# Reading the surface of a RelE/ParE toxin

One glutamate stands apart on this target. It sits in a helix, while the rest of the site is made of strands and loops. The protein is a type II toxin-antitoxin system RelE/ParE family toxin from Veillonella caviae, and its designed partner is a 91-residue minibinder.

Target: MDTYKIERSDGFNNELQRHIWYIATQFSRDTAYKVLEKIEHSIMNLQYYPFMGAELKAKEIHTQNLRVLILEKLIIFYLVSEVTTTVHLISILDQRQDYENTLNGL

Starting binder: MESFEEVFEKALKSKKALRILRFLLDIYDEKFEGDNFSEIAEFLLERVEESPRPEAFAVKIMRILYPHFKELFEKHPEFLEEFEKFVEENQ

Co-folded model of the target and the binder:
């Protein structure tokens, strides 16, 4: 079975941490833990099924094809490198977060 | 005429970034026949519109999709003037 390596950008990690902290403070630590487990499980599946996310593809576009994995209210953006057999996690967005703070931190 | 990069930077600062994101996705979908793209674009727009801060979320999406939009306008520079005009109208 072919497996891909997972590489997480610092931006992705920071966004994931902020999302989990938001859930922990707005709902509960138990809820945050369950959400984190679901996210980590979905990321682990990308090692076996790197192409499972929907591809943002157009016929004439040569830019590396961005893929999206949708987990209810979460959107994970990632790239697949077949040359290096690596999944590059780019960003994880949650529509419930205060993205104004995230944009100011760019 | 401004460059794509200059127009895009103005778009990222717009208080109507959601309208600009929709404009960009409509051009992208119309010019490139990607069936999966139309579904993903519609899904993304729904998520942005449902967000507590749709304009900020739209800006984040535009930054993520920047390389795709850049290539679009490189291959189809005839749309740059239309994009520039739309951004000016939606500051």
């Amino acid at each position: 079975m072919d497996t891909y390596k997972i590489e997480r950008s610092d931006g992705f990690n920071n966004e994931l941490q902020r999302h989990i902290w938001y859930i922990a403070t707005q709902f509960s630590r138990d809820t945050a833990y369950k959400v984190l487990e679901k996210i980590e499980h979905s990321i682990m599946n990308l090692q076996y099924y790197p192409f499972m996310g929907a591809e943002l593809k157009a016929k004439e576009i040569h830019t590396q094809n961005l893929r999206v994995l949708i987990l209810e209210k979460l959107i994970i953006f990632y790239l697949v490198s077949e040359v290096t057999t690596t999944v590059h996690l780019i960003s994880i967005l949650d529509q419930r977060q205060d993205y104004e703070n995230t944009l100011n931190g760019l | 005429m401004e460059s794509f990069e200059e127009v895009f930077e103005k778009a990222l600062k717009s208080k109507k970034a959601l309208r600009i994101l929709r404009f960009l996705l409509d051009i992208y979908d119309e010019k490139f026949e990607g069936d999966n793209f139309s579904e993903i674009a519609e899904f993304l727009l729904e998520r942005v519109e449902e967000s507590p801060r749709p304009e900020a979320f739209a800006v984040k999406i535009m930054r993520i999709l920047y390389p795709h939009f850049k290539e679009l306008f490189e291959k189809h520079p005839e749309f740059l003037e239309e994009f520039e005009k739309f951004v000016e109208e939606n500051q």

Every structure and outcome here is computed, and none is measured. Each variant mutates the binder and is compared with the template, the best design up to that point.

## The glutamate and its surroundings

Q: K60, in binder helix 4, forms a salt bridge with that target glutamate, E15, and rests against the target's L93. What does K60→F do?

A: It brings a predicted loss, and the binder no longer settles into a reliable pose. Phenylalanine is hydrophobic enough for L93 but cannot pair with E15, so the missing charge is a likely cause.

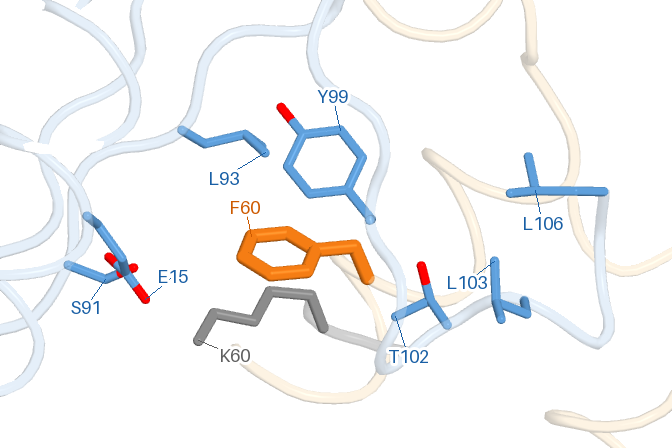
K60→F near target E15, L93 and Y99, with the old side chain in gray, the new one in orange and target residues in blue. Throughout, dashed lines are the polar contacts of just the one model drawn; the text follows the consensus of the predictions, so the two can differ.

Q: The binder's loop residue R53 makes a salt bridge to target D98, and its helix 4 residue I61 leans on target F77. How do R53→K and I61→W fare together?

A: The pair is a predicted loss, with the binder's placement uncertain. Lysine keeps the charge, whereas tryptophan adds bulk that may not fit against F77, but neither is tested alone.

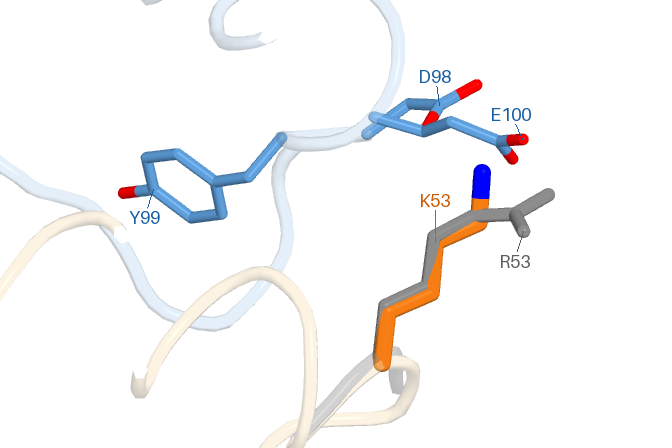
R53→K, overlaid on the template's pose, by target D98, Y99 and E100.

Q: F37, in binder helix 3, covers target L56, while L65, in helix 4, only grazes target L56 and L66. What about F37→I with L65→N?

A: A predicted loss follows, again without a dependable model of the complex. Shrinking the aromatic could uncover L56, or asparagine could disturb the binder's own packing. The two effects cannot be separated.

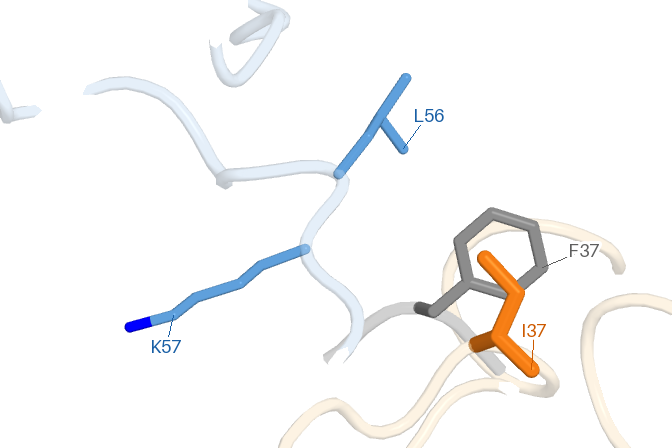
F37→I, overlaid on the template's pose, beside target L56 and K57.

## The strand edge and the Q95 loop

Q: F57, in binder helix 4, lies against target L93 and Q95. What happens with F57→L?

A: The prediction is essentially unchanged, and the template stays. Leucine only brushes target L93 and D98, yet it may retain enough hydrophobic bulk to serve in this design.

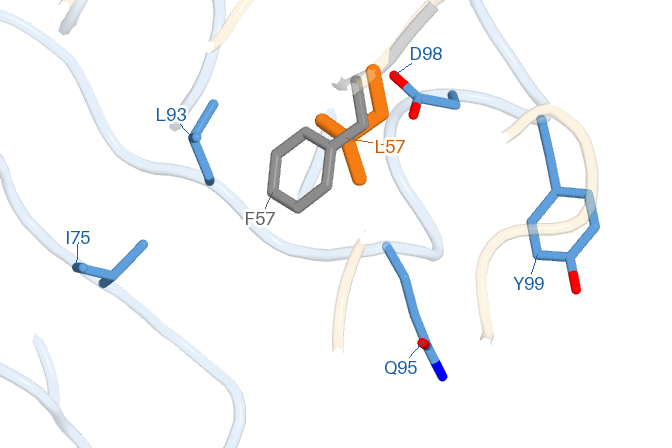
F57→L among target I75, L93, Q95 and D98.

Q: R47, in binder helix 3, touches target I75, hydrogen-bonds to Q95 and sits near the positive K73. What does R47→M bring?

A: A large predicted gain makes this the new template. Methionine nestles against target K73, I75 and Q95, with a backbone hydrogen bond to Q95. Elsewhere, binder K60 picks up target Y99, while binder L44 lets go of I75. A neutral, flexible chain probably helps by removing repulsion from K73 while still covering nonpolar surface.

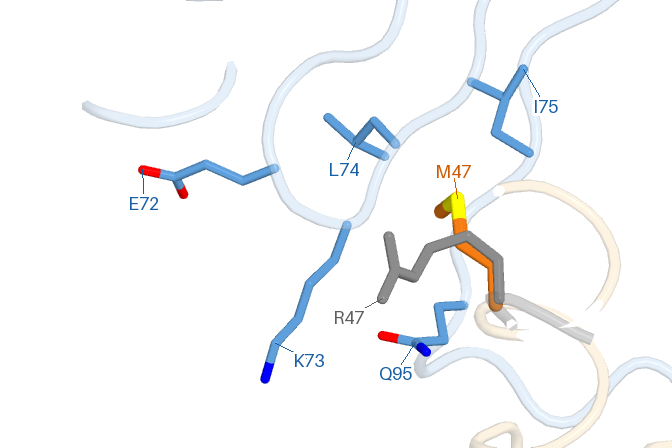
R47→M beside target K73, I75 and Q95.

Q: N36, in binder helix 3, has no lasting target contact, and binder R53 now forms salt bridges with target D98 and E100. How do N36→D and R53→N perform?

A: They give a predicted gain, and both are carried forward. Binder D36 stays clear of the target, and N53 hydrogen-bonds to target D98. Binder L44 regains target I75, and binder P52 reaches Q97. The salt bridges are evidently dispensable here, perhaps because exposed ion pairs are worth little, though either mutation could be responsible.

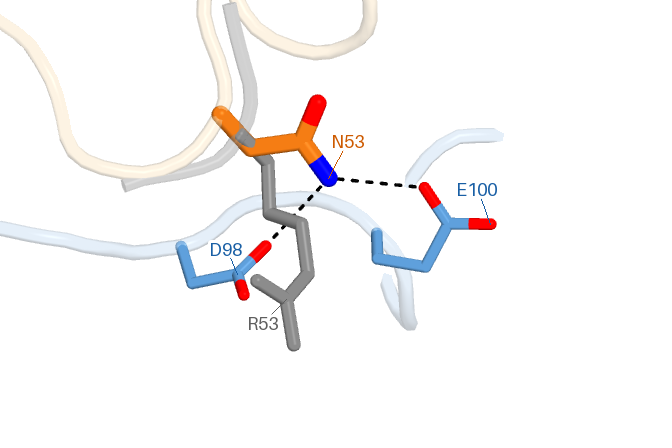
R53→N facing target D98 and E100.

Q: P52, in the binder's loop, rests on target R96 and Q97. What is the effect of P52→L?

A: Predicted binding holds level, so proline stays. Leucine adds contact with target D98 and a backbone-to-backbone hydrogen bond with Q95. The binder loses its E50 bond to Q95 and its H68 packing on target L66, which may cancel the additions.

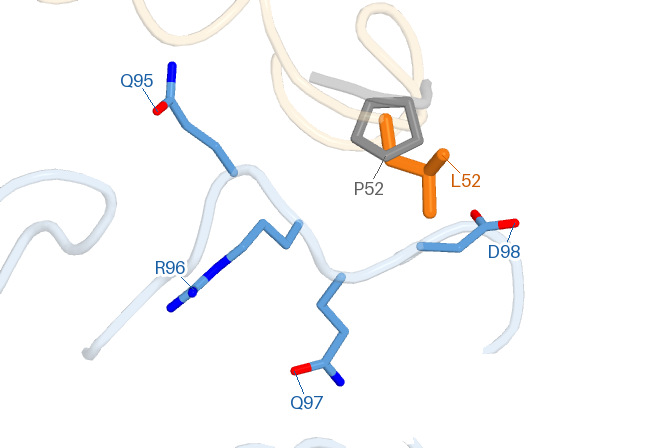
P52→L along target Q95, R96, Q97 and D98.

Q: E50, in binder helix 3, hydrogen-bonds to target Q95, and A56, in helix 4, meets target Y99 and L103. What comes of E50→K with A56→G?

A: There is no clear predicted change, and neither is kept. Binder K50 hardly reaches Q95, and G56 hardly reaches Y99. The original contacts seem to contribute little.

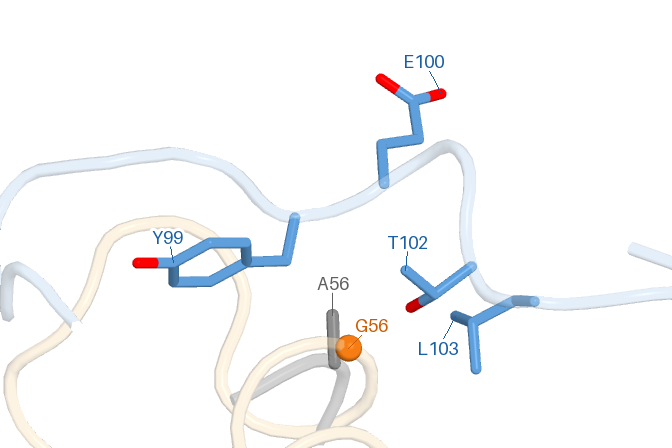
A56→G next to target Y99 and L103.

Q: Binder M47 fits against target K73, I75 and Q95. How does M47→K compare?

A: The result is a predicted loss. Lysine retains the I75 and Q95 contacts, including the backbone hydrogen bond, but no longer packs against K73. Its shape resembles methionine's, so positive charge near the target's lysine is the likely problem.

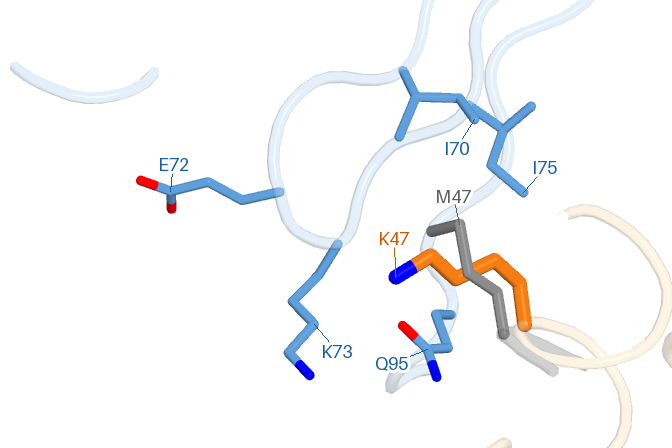
M47→K near target K73, I75 and Q95.

## Where helices 3 and 4 meet the target

Q: P67, in binder helix 4, only skims target T63. What does P67→G change?

A: Very little in the prediction, and the template stands. Glycine skims T63 too, and binder H68 loses a hydrogen bond to the backbone of target Q64. This position appears peripheral.

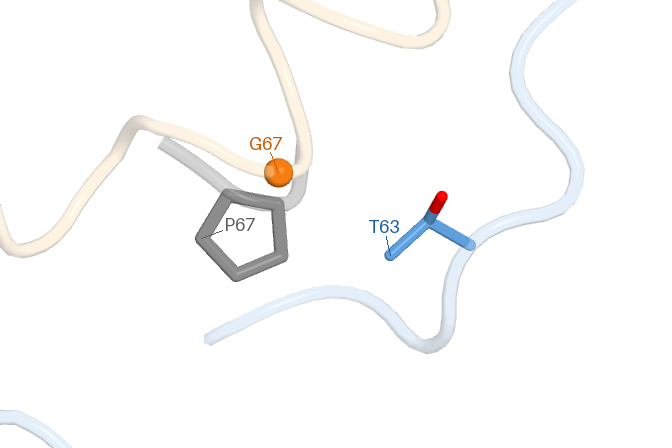
P67→G beside target T63.

Q: I40, in binder helix 3, touches target A54, and I64, in helix 4, sits on target F77, S91 and L93. What about I40→H with I64→S?

A: Together they produce a predicted loss. Histidine still meets A54, but serine leaves F77 and makes only glancing contact with target E15, I90, S91 and L93. Uncovering that largely hydrophobic strand surface is a plausible cause, though histidine may share the blame.

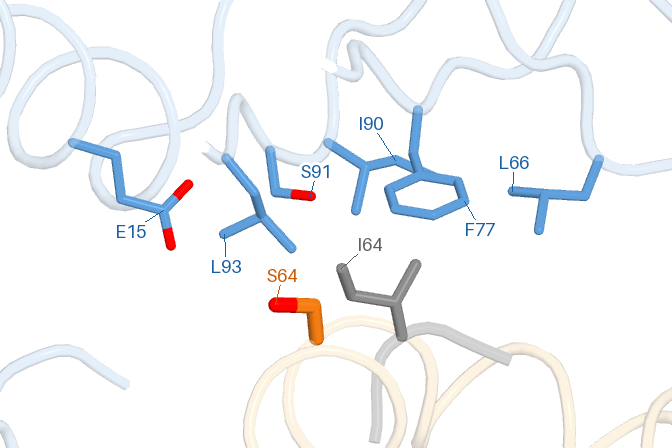
I64→S over target F77, S91 and L93.

Q: F43, in binder helix 3, lies on target I70. How does F43→Q turn out?

A: It earns a predicted gain and joins the template. Glutamine still touches I70, and binder I40 and L44 now reach it too. Binder P52 adds target D98, while binder E50 gives up its bond to Q95. The slimmer side chain may let helix 3 settle closer to the strand.

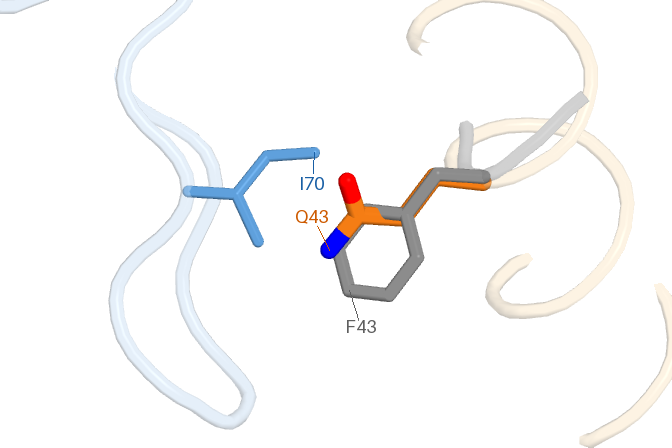
F43→Q against target I70.

Q: Binder M47 now contacts target I70 as well as K73, I75 and Q95, and binder N53 hydrogen-bonds to D98. What happens when M47→R and N53→R restore the starting arginines?

A: The models return a predicted loss. Binder R53 recovers its salt bridges with target D98 and E100. Binder R47 hydrogen-bonds to the backbone of target E72 but stops packing on I70 and K73, and binder I40 and L44 also leave I70. This fits the earlier cost of positive charge at 47, although position 53 may contribute.

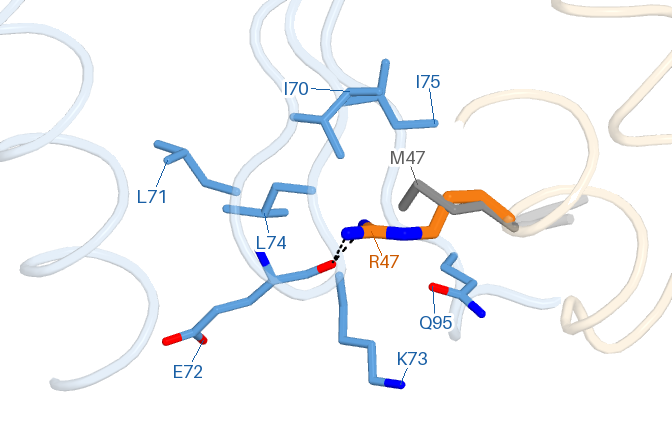
M47→R near target I70, E72, K73, I75 and Q95.

## The H62 loop and the target's tail

Q: Y28, in binder helix 2, touches target A58 and hydrogen-bonds to the L56 backbone. H68, in helix 4, rests on target L66 and bonds to the backbones of Q64 and L66. What do Y28→E and H68→M do?

A: A predicted gain results, and the template takes both. Binder E28 hydrogen-bonds to target H62, while M68 packs against H62 and L56. Binder I40 and L44 also gain L56, though L44 leaves target I70. Better burial of L56 and a polar partner for H62 could each help, and the credit cannot be divided.

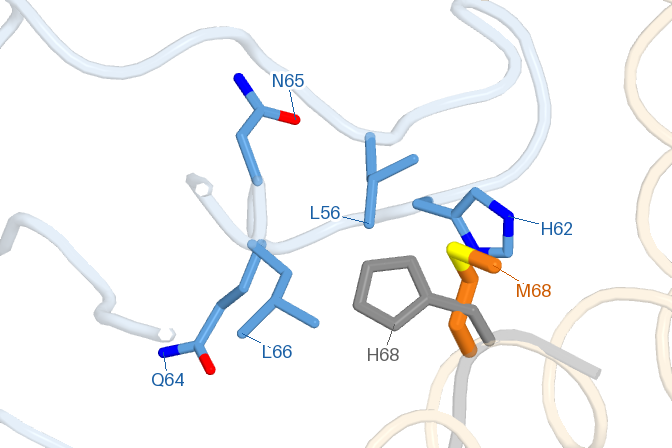
H68→M among target L56, H62, Q64 and L66.

Q: R63, in binder helix 4, hydrogen-bonds to the backbone of target L103 and touches G105. What follows from R63→K?

A: The prediction barely moves, so arginine remains. Lysine drops the hydrogen bond and just grazes target L103 and L106. A bond to the tail, which may be mobile, seems to matter little.

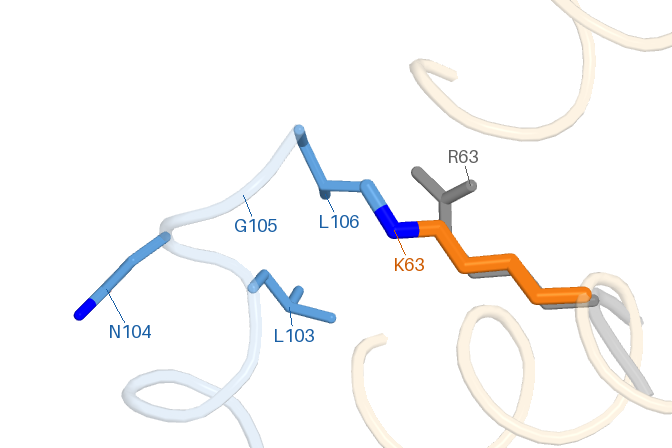
R63→K by target L103, G105 and L106.

## Around I75 and Q95

Q: Binder F57 now spans target I75, L93, D94, Q95 and Y99. How does F57→V fare?

A: This is a large predicted loss. Valine keeps only Y99, and distant contacts go too, including binder E28's bond to target H62. Leucine is tolerated here in an earlier template, so the need may be for reach more than for a ring. Valine is short and also less suited to a helix.

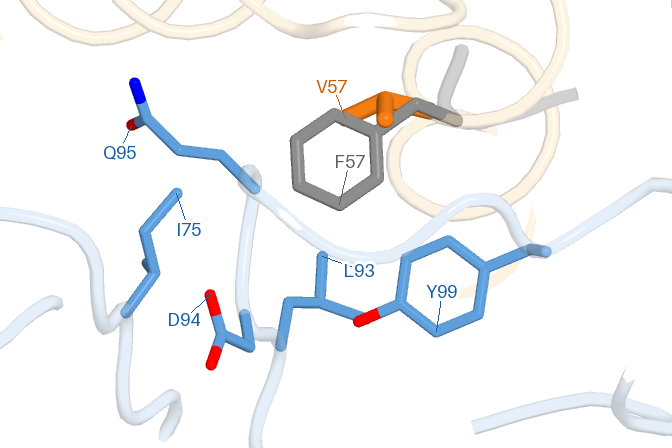
F57→V amid target I75, L93, D94, Q95 and Y99.

Q: Binder E50 is now only in faint contact with target Q95. What does E50→Y do?

A: Predicted binding stays about even, and the mutation is not kept. Tyrosine makes equally faint contact, while binder K60 comes near the like-charged target R18 and binder A56 loses target L103. Position 50 seems too marginal for a ring to add much.

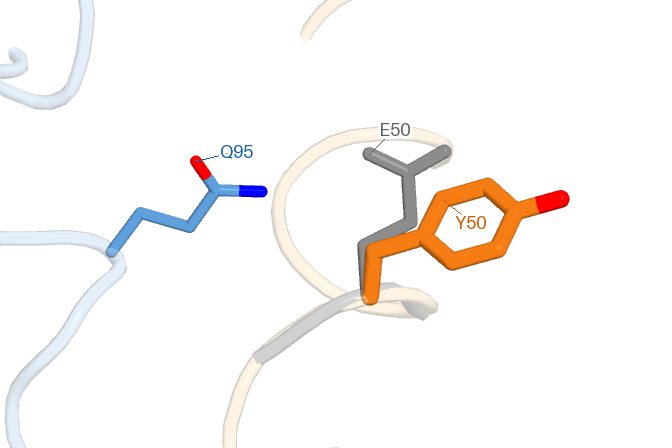
E50→Y near target Q95.

Q: L44, in binder helix 3, sits on target L56, V68 and I75. What is the outcome of L44→R?

A: The predicted loss is large. Arginine holds on to L56 alone, and binder E28, F37 and A56 lose their contacts with target H62, K57 and L103, respectively. A charged group is probably costly to bury in this hydrophobic patch, and may unsettle the whole interface.

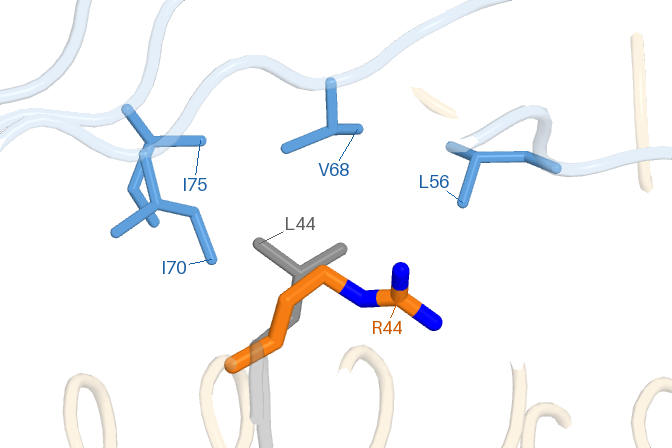
L44→R against target L56, V68, I70 and I75.

## What this target wants

The best design carries Y28→E, N36→D, F43→Q, R47→M, R53→N and H68→M. It shows a large predicted gain over the start, and its interface is modelled with confidence.

Final binder: MESFEEVFEKALKSKKALRILRFLLDIEDEKFEGDDFSEIAEQLLEMVEESPNPEAFAVKIMRILYPMFKELFEKHPEFLEEFEKFVEENQ

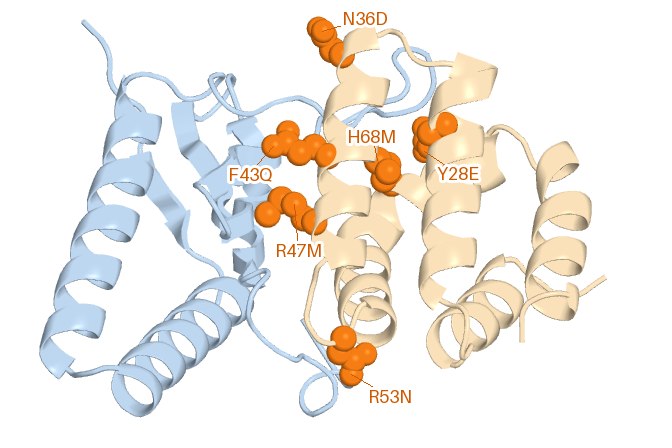
The final complex, with the target in pale blue, the binder in pale orange and side chains that differ from the start as orange spheres.

The predictions favor a hydrophobic center, with leucine at binder position 44 over target L56, V68 and I75, and a sizeable nonpolar residue at 57 against L93. They also favor methionine at 47 beside target K73, lysine at 60 paired with target E15, and glutamine over phenylalanine at 43, next to target I70.

Evidence from paired mutations is less certain. It supports keeping binder F37, I40, I61, I64 and L65 hydrophobic and near their present size. It also supports binder E28 and M68 around target H62, and N53 facing target D98, alongside D36. Binder positions 50, 52, 56, 63 and 67 tolerate the substitutions tried.

The predictions argue against positive charge at binder positions 44 and 47, a side chain as short as valine at 57, and trading away the lysine that meets the target's E15.